# Editing a minibinder against a polyketide cyclase

The target is a polyketide cyclase from Pseudonocardiaceae.

Target sequence: MALSPKYSVYHSAVLDADPDEVWAKVRDMMVLLDIVFGEGIENAHWTHGGSAKKVPSTFEFTLLPNHDLAREEVVGRSETDRSLTYRSVAQVLFIVDYVATYRVRPVTNEPGRSFIDWEREFRVVPGAPAGFLDDLEALFAQEIASVKGHFAA

Starting binder sequence: SRRGRPLTPDQRALVDRLDARLKAAADAAGTPEGRRQAEATYAWTAFVLVVFGVPDPERELERAIA

Structure prediction before any mutation:
Amino acid sequence: MALSPKYSVYHSAVLDADPDEVWAKVRDMMVLLDIVFGEGIENAHWTHGGSAKKVPSTFEFTLLPNHDLAREEVVGRSETDRSLTYRSVAQVLFIVDYVATYRVRPVTNEPGRSFIDWEREFRVVPGAPAGFLDDLEALFAQEIASVKGHFAA
Amino acid sequence: SRRGRPLTPDQRALVDRLDARLKAAADAAGTPEGRRQAEATYAWTAFVLVVFGVPDPERELERAIA
Repeated sequence: MALSPKYSVYHSAVLDADPDEVWAKVRDMMVLLDIVFGEGIENAHWTHGGSAKKVPSTFEFTLLPNHDLAREEVVGRSETDRSLTYRSVAQVLFIVDYVATYRVRPVTNEPGRSFIDWEREFRVVPGAPAGFLDDLEALFAQEIASVKGHFAA
Repeated sequence: SRRGRPLTPDQRALVDRLDARLKAAADAAGTPEGRRQAEATYAWTAFVLVVFGVPDPERELERAIA
């Protein structure tokens, strides 16, 4: 079977913290992974001499319960724009060609609040479980909700 | 998080949807290809249950397969 068409998805939320507070946390992929996946993953860490400060930097984690390996890479980070772009290095579950960018912006007429947007592109390999795309879209929505919850007062 | 907490309405809806999918995958598991599909479905479902904060994901999976 052929690969799927490329999917493009977008999620966003207003956060109850100013952009510098949000960015201080989510600029570090290890922090973001903990916020969005929590107990669903293990052993998130930088690899090959990567770090929260270096670009590019590779990182890995395993998805529970089967310890499926995710290998990914931060390929861009802008402190000025408060944005970060990352991609898959290899297939993760049933996803290939994954690239994502998130950005934290001010809500200019509501000081102390932020807007985060998160865009993703990817393809799905043959053999993905029935309903995988629907579940994945729900998962991405939950990830934004988890970020919002993390900064709630 | 302690096991045995009641499911929220959203968690219950998720569990019910995944239960139907796990049962369909189990019914299809009679070939090597069908078995690989069932295993993939099980692993994905387990991950989703954890990320959505379901209190006892292993128990919900056991119920769906039983």

All structures and effects on binding described here are computed, not measured.

## 1. R21Q and F47L

Binder R21, in helix 1, forms a salt bridge with target D135 and a hydrogen bond to the backbone of A130. Binder F47, in helix 2, rests against target F37, G40 and L63.

Together the edits are predicted to weaken binding, so the starting design remains the baseline. The variant cannot be placed reliably on the target, but losing both a charge pair and an aromatic surface is a plausible cause.

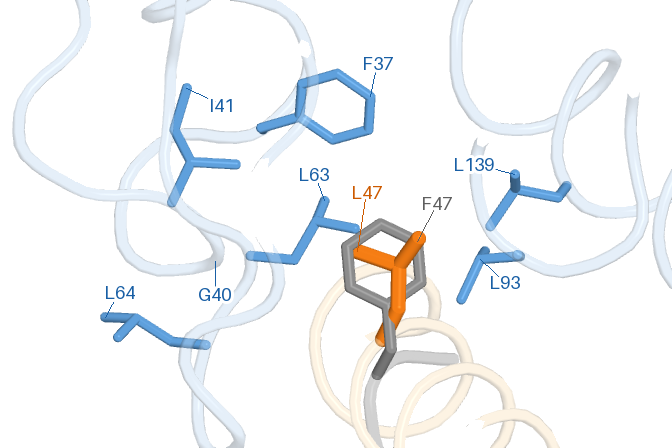
F47L, with the old side chain in gray, the new one in orange, and target residues including F37, G40 and L63 in blue. These views use one predicted model apiece and draw its polar contacts as dashes; a bond that most other predictions lack is treated as absent in the text.

## 2. R21Q and F47Y

Glutamine again replaces the arginine paired with target D135, while the ring lying against target F37 and L63 gains a hydroxyl.

Predicted affinity decreases relative to the baseline. The new contacts are uncertain. Keeping an aromatic ring is not enough in this combination, although the cost could come from R21Q, the hydroxyl or both.

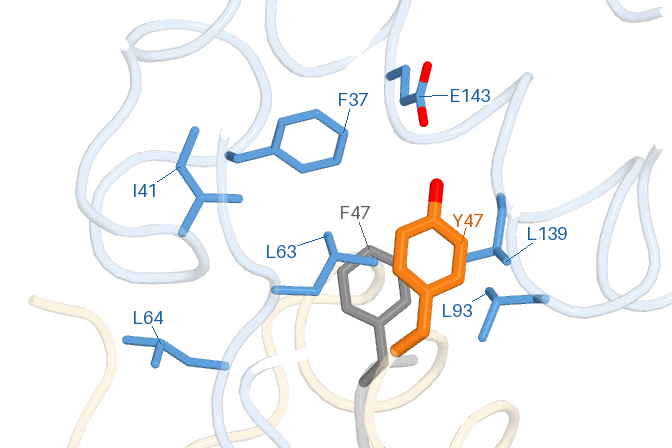
F47Y beside target F37, L63, L93 and L139.

## 3. R17M and F47K

Binder R17, in helix 1, only grazes target D135, whereas binder F47 meets the nonpolar side chains of target F37 and L63.

This design is predicted to bind more weakly than the baseline. No dependable pose emerges. A charged lysine probably suits the hydrophobic patch poorly, but its effect cannot be separated from that of R17M.

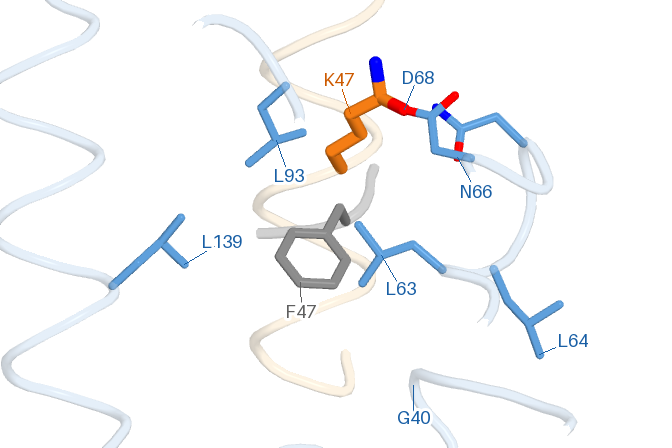
F47K among target G40, L63, L64 and L93.

## 4. A40L, F47L, V51I and F52Y

These edits lie along helix 2. Binder A40 touches target F94, and binder F47 and V51 share target F37. Binder V51 also reaches target L139, which binder F52 covers along with target A138 and Q142.

The set is predicted to be deleterious and is dropped. Its binding geometry is unresolved. Since the side chains remain largely hydrophobic, the result suggests that shape matters here as well.

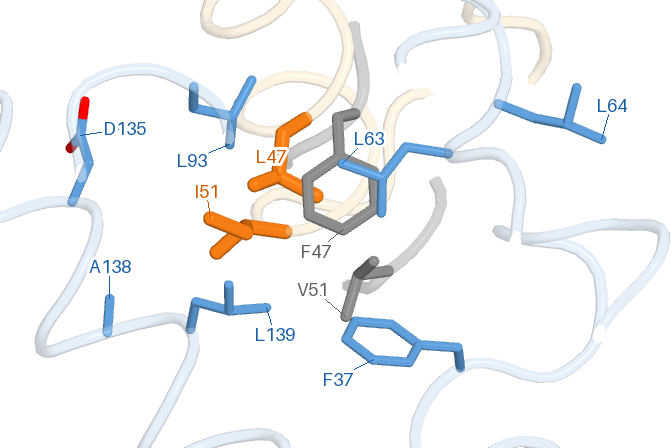
F47L and V51I near target F37, L63 and L139.

## 5. W44R and F52Q

Binder W44, in helix 2, nestles among target L93, F132, D135 and L136 and donates a hydrogen bond to D135. Binder F52 lies against target A138, L139 and Q142.

Predicted affinity decreases sharply, and the baseline stands. The model offers no trustworthy arrangement of the complex. Arginine could in principle pair with target D135, but trading both aromatic rings for polar groups probably sacrifices too much nonpolar packing.

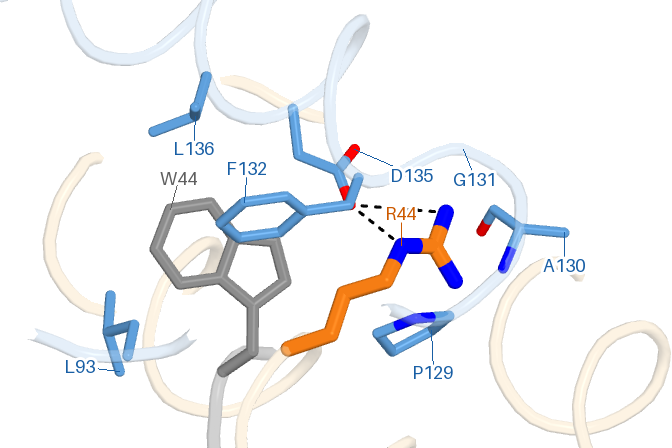
W44R with target L93, F132, D135 and L136.

## 6. R21K and A43P

In the baseline, binder R21 engages target A130 and D135, and binder A43, within helix 2, touches target N66.

The pair is predicted to be strongly deleterious and is set aside. Its contacts cannot be assigned with confidence. Proline lacks a backbone amide hydrogen and may distort the helix next to binder W44, while lysine keeps arginine's charge but not its hydrogen-bonding geometry.

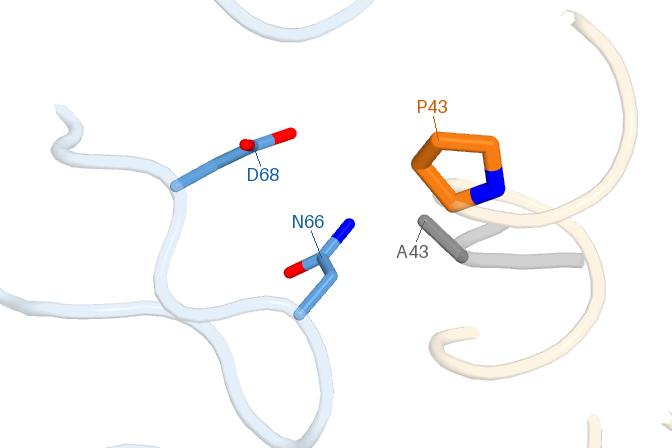
A43P beside target N66 and D68.

## 7. W44T, A46G, F47L and F52R

Binder W44, F47 and F52 supply the aromatic face of helix 2, meeting target F132, F37 and L139 respectively, among others. Binder A46 sits against target P65.

The design is predicted to bind more weakly, leaving the baseline unchanged. Its placement is uncertain. Lost ring packing and a flexible glycine within the helix are likely liabilities, though the contacts do not explain why the penalty is smaller than in design 5.

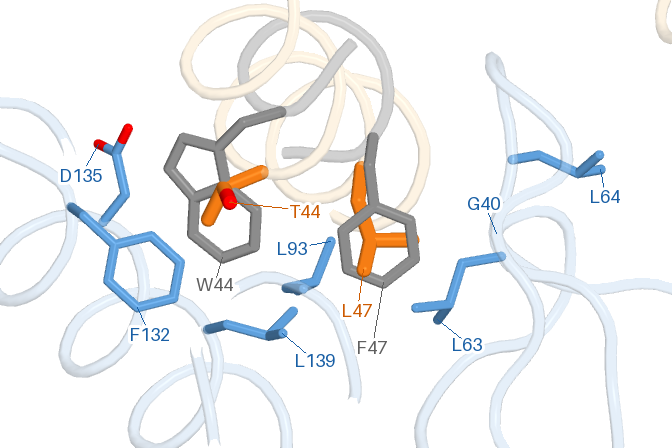
F47L and W44T with target L63, L93, F132 and D135.

## 8. A40T and F47Y

Binder A40 presents a methyl group to target F94, and binder F47 contacts target F37, G40 and L63.

These edits are predicted to weaken binding and are not kept. No reliable structure shows where the new side chains go. Each brings a hydroxyl to a nonpolar contact, where it may shed water without finding a hydrogen-bond partner.

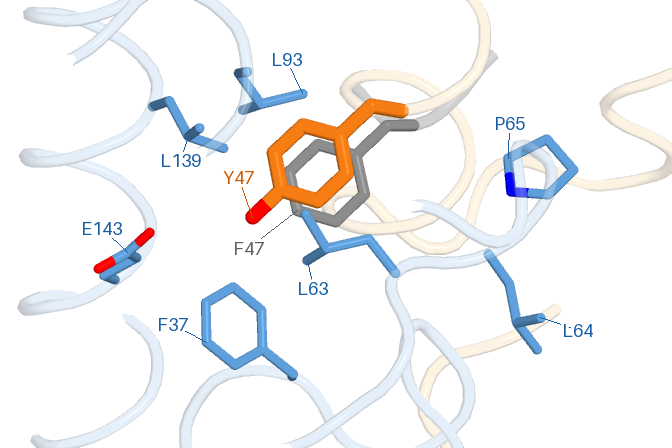
F47Y near target F37, L63, L64 and P65.

## 9. R17M and F52D

Binder R17 makes only glancing contact with target D135. Binder F52 leans on the target helix carrying A138, L139 and Q142.

Predicted affinity decreases steeply, so the baseline is retained. The bound arrangement is unclear. Aspartate is short and charged, and probably cannot replace a phenyl ring against target L139, although R17M may contribute too.

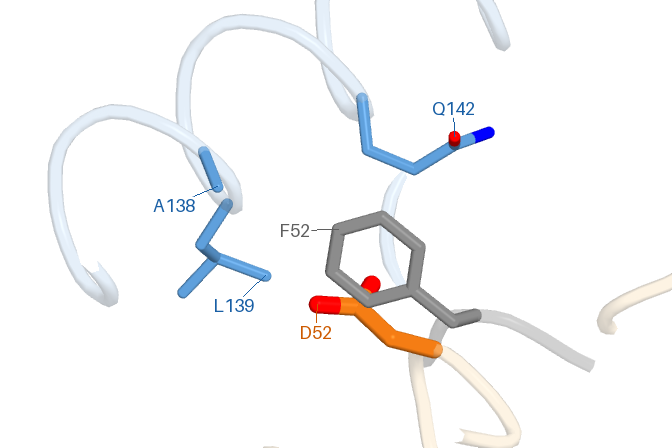
F52D facing target A138, L139 and Q142.

## 10. R17E, R21D, Q37N and A46E

Binder R17 and R21 lie by target D135, the latter in a salt bridge. In helix 2, binder Q37 hydrogen-bonds to the backbone of target G127, and binder A46 touches target P65.

The combination is predicted to bind much more weakly and is discarded. The model does not settle on a pose. Carboxylates in place of the arginines would be expected to repel target D135, and the shorter asparagine may fail to reach the target backbone.

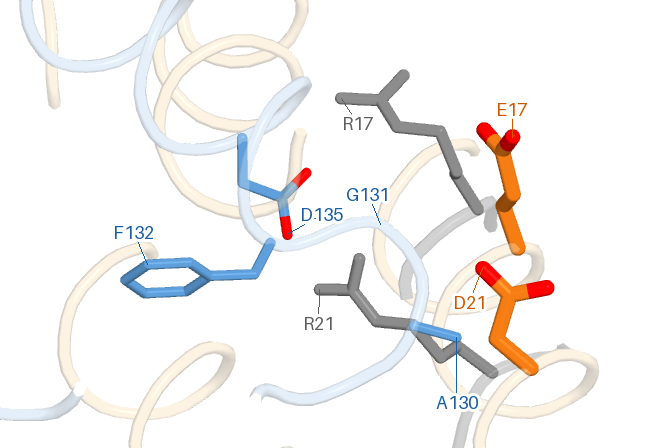
R21D and R17E, overlaid on the baseline pose, with target A130, G131, F132 and D135.

## 11. A26S, A43E, R59E and E60V

Binder A43 touches target N66. Binder A26, in helix 1, and R59 and E60, in helix 3, make no persistent contact with the target.

Predicted affinity increases, and this design becomes the baseline with all four edits. Binder E43 still lies against target N66 and adds a backbone hydrogen bond to it. Meanwhile, binder F47 loses contact with target G40, and binder V50 with target E39 and G40. A small shift in how helix 2 sits may underlie the gain, but a backbone bond does not require glutamate, and no single edit can be credited.

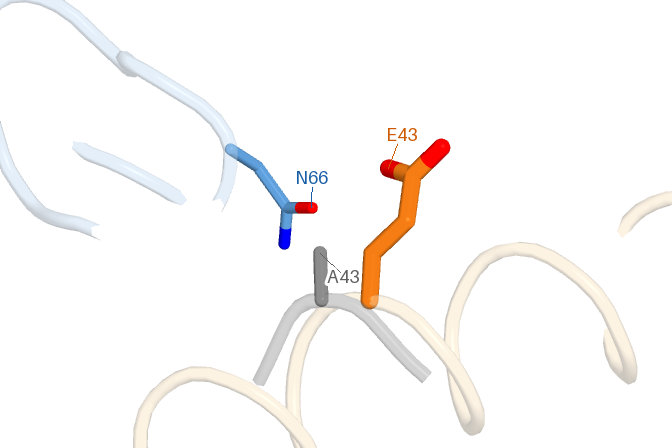
A43E next to target N66.

## 12. D19L and A20R

Binder D19 and A20 are neighbours in helix 1, and neither has a lasting contact with the target.

The pair is predicted to strengthen binding greatly, and both edits enter the baseline. The new side chains also lack steady target contacts. Elsewhere, binder R2, in the N-terminal loop, gains hydrogen bonds to target S146 and the backbone of target I35 and V36. Binder R21 lets go of target A130, and binder E43 loses its backbone bond to target N66.

The effect therefore appears indirect. Leucine favors a helix more than aspartate does and may help position helix 1 and the preceding loop. The more positive net charge may also suit the acidic groups at this site.

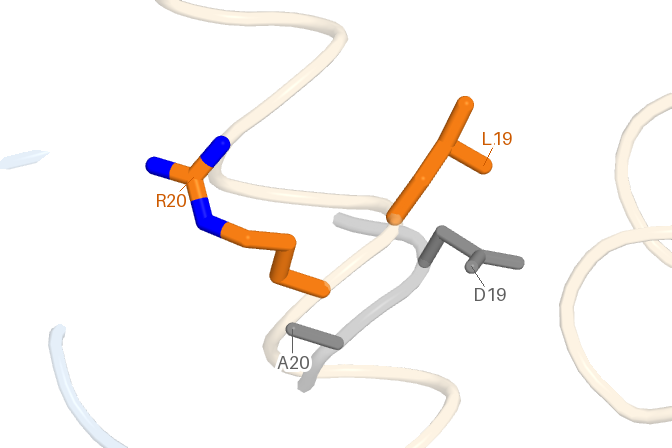
D19L and A20R, with no target residue near enough to be drawn.

## 13. R3L, R21L, W44R and F47W

In the new baseline, binder R3 and R21 form salt bridges with target E39 and D135, respectively. Binder W44 is surrounded by target L93, P129, F132, D135, L136 and L139, and binder F47 meets target F37, L63 and L93.

The edits are predicted to be highly deleterious and are not carried forward. The resulting complex is too uncertain to interpret. Removing the salt bridges while putting a charge in the tryptophan's largely nonpolar site is a likely cause, and the bulkier ring at binder position 47 may add strain.

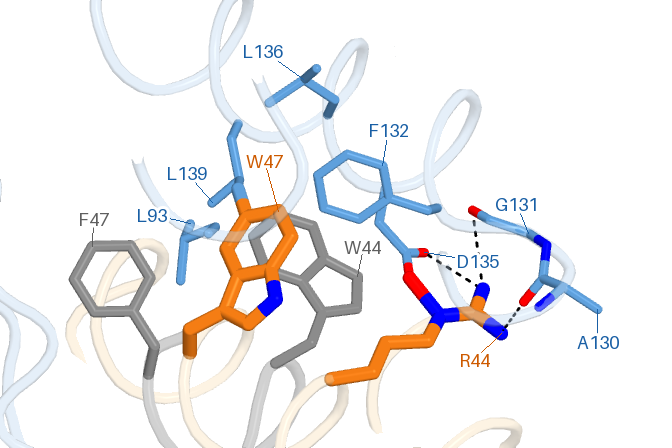
W44R and F47W with target L93, F132, L136 and L139.

## 14. R17Q, L19D, E39R and E43A

Binder R17 now forms a salt bridge with target D135, while binder E43 sits near the like charge of target D68. Binder L19 and E39 have no stable partners on the target.

This design is predicted to bind far more weakly, and the baseline holds. Binder Q17 only brushes target D135, binder A43 rests on target N66 again, and binder R2 loses its hydrogen bonds to target I35, V36 and S146. These losses seem to outweigh any relief of repulsion. The loop's bonds appear with leucine at binder position 19 and vanish when aspartate returns, which suggests a link, although other edits accompany both changes.

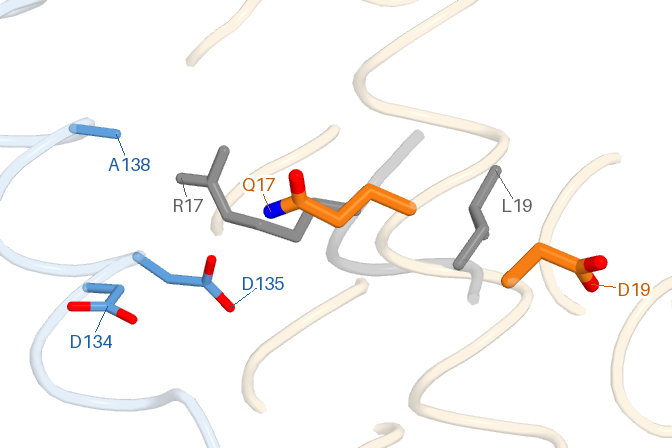
R17Q and L19D with target D134, D135 and A138.

## 15. L18K and F47M

Binder L18, in helix 1, lies against target D135, and binder F47 occupies the patch formed by target F37, L63 and L93.

Predicted affinity decreases markedly, so neither edit is kept. Without a credible pose, there is no evidence that the lysine pairs with target D135. It may instead disrupt the packing that leucine provides, while flexible methionine may cover the patch less well than a flat ring.

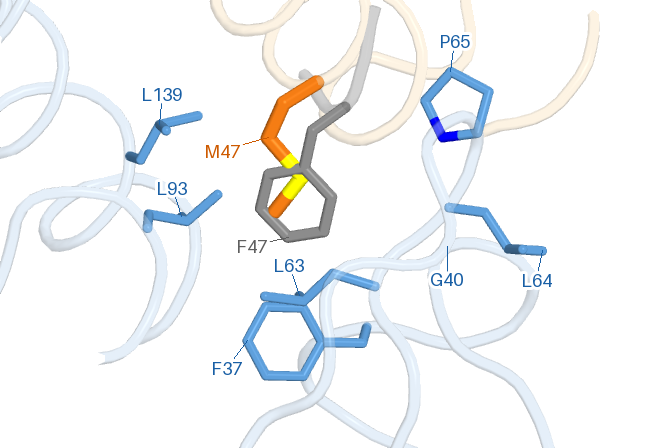
F47M among target F37, L63, L93 and L139.

## 16. R2S, R3Q, E43T and F47R

Binder R2 hydrogen-bonds to target I35, V36 and S146, and binder R3 pairs with target E39. Binder E43 lies near target D68, and binder F47 contacts target F37, L63 and L93.

The set is predicted to weaken binding substantially and is rejected. Binder S2 and Q3 have no steady hold on the target, while binder T43 makes a backbone hydrogen bond to target N66. Binder R47 touches target L63 and bonds to the backbone of target G40 and L64.

Elsewhere, binder R21 and W44 regain hydrogen bonds and binder V48 meets target L139, but binder Q11, L14 and V51 lose packing against target Q142, A138 and F37, respectively. The new contacts apparently cannot make up for the released loop and the missing ring.

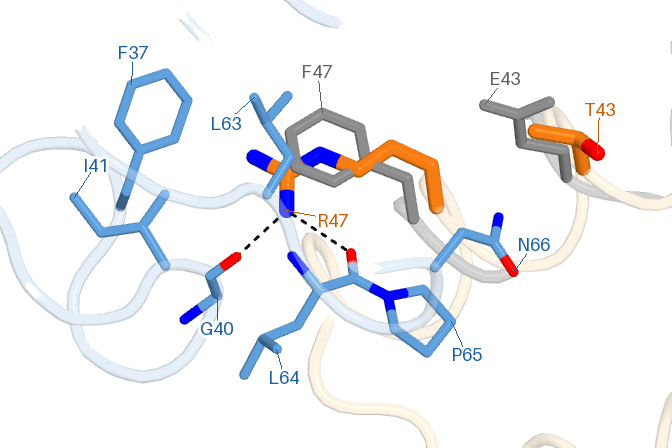
F47R and E43T with target G40, L63, L64 and N66.

## The resulting binder

Design 12 is the best overall and is predicted to bind much more tightly than the start. It carries D19L, A20R, A26S, A43E, R59E and E60V.

Final sequence: SRRGRPLTPDQRALVDRLLRRLKAASDAAGTPEGRRQAEATYEWTAFVLVVFGVPDPEEVLERAIA

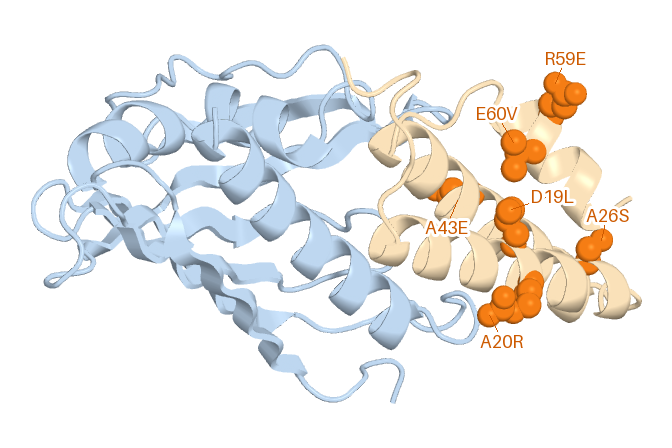
The whole final complex, with the target in pale blue, the binder in pale orange and side chains that differ from the start as orange spheres.

## What the target wants from a binder

The predictions favor a hydrophobic face on binder helix 2: tryptophan at 44 against target L93, F132 and L136, phenylalanine at 47 against target F37, L63 and L93, and phenylalanine at 52 against target L139 and Q142. The small nonpolar binder residues A40, A46, V50 and V51 fill in around them.

Around this core, the favored contacts are polar. Binder R17 and R21 pair with target D135, beside packing from binder L14 and L18. Binder Q11 hydrogen-bonds to target Q142, and binder Q37 to the backbone of target G127 and A128. In the loop, binder R2 holds target I35, V36 and S146, while binder R3 pairs with target E39. Positions outside the interface also deserve attention, since the large predicted gain comes from binder L19 and R20 together.

The predictions argue against charged or polar replacements for the aromatic residues, acidic groups facing target D135, proline within helix 2, and loss of the loop arginines. Because every design combines edits, these preferences are inferred from patterns across designs and are not established for any one position alone.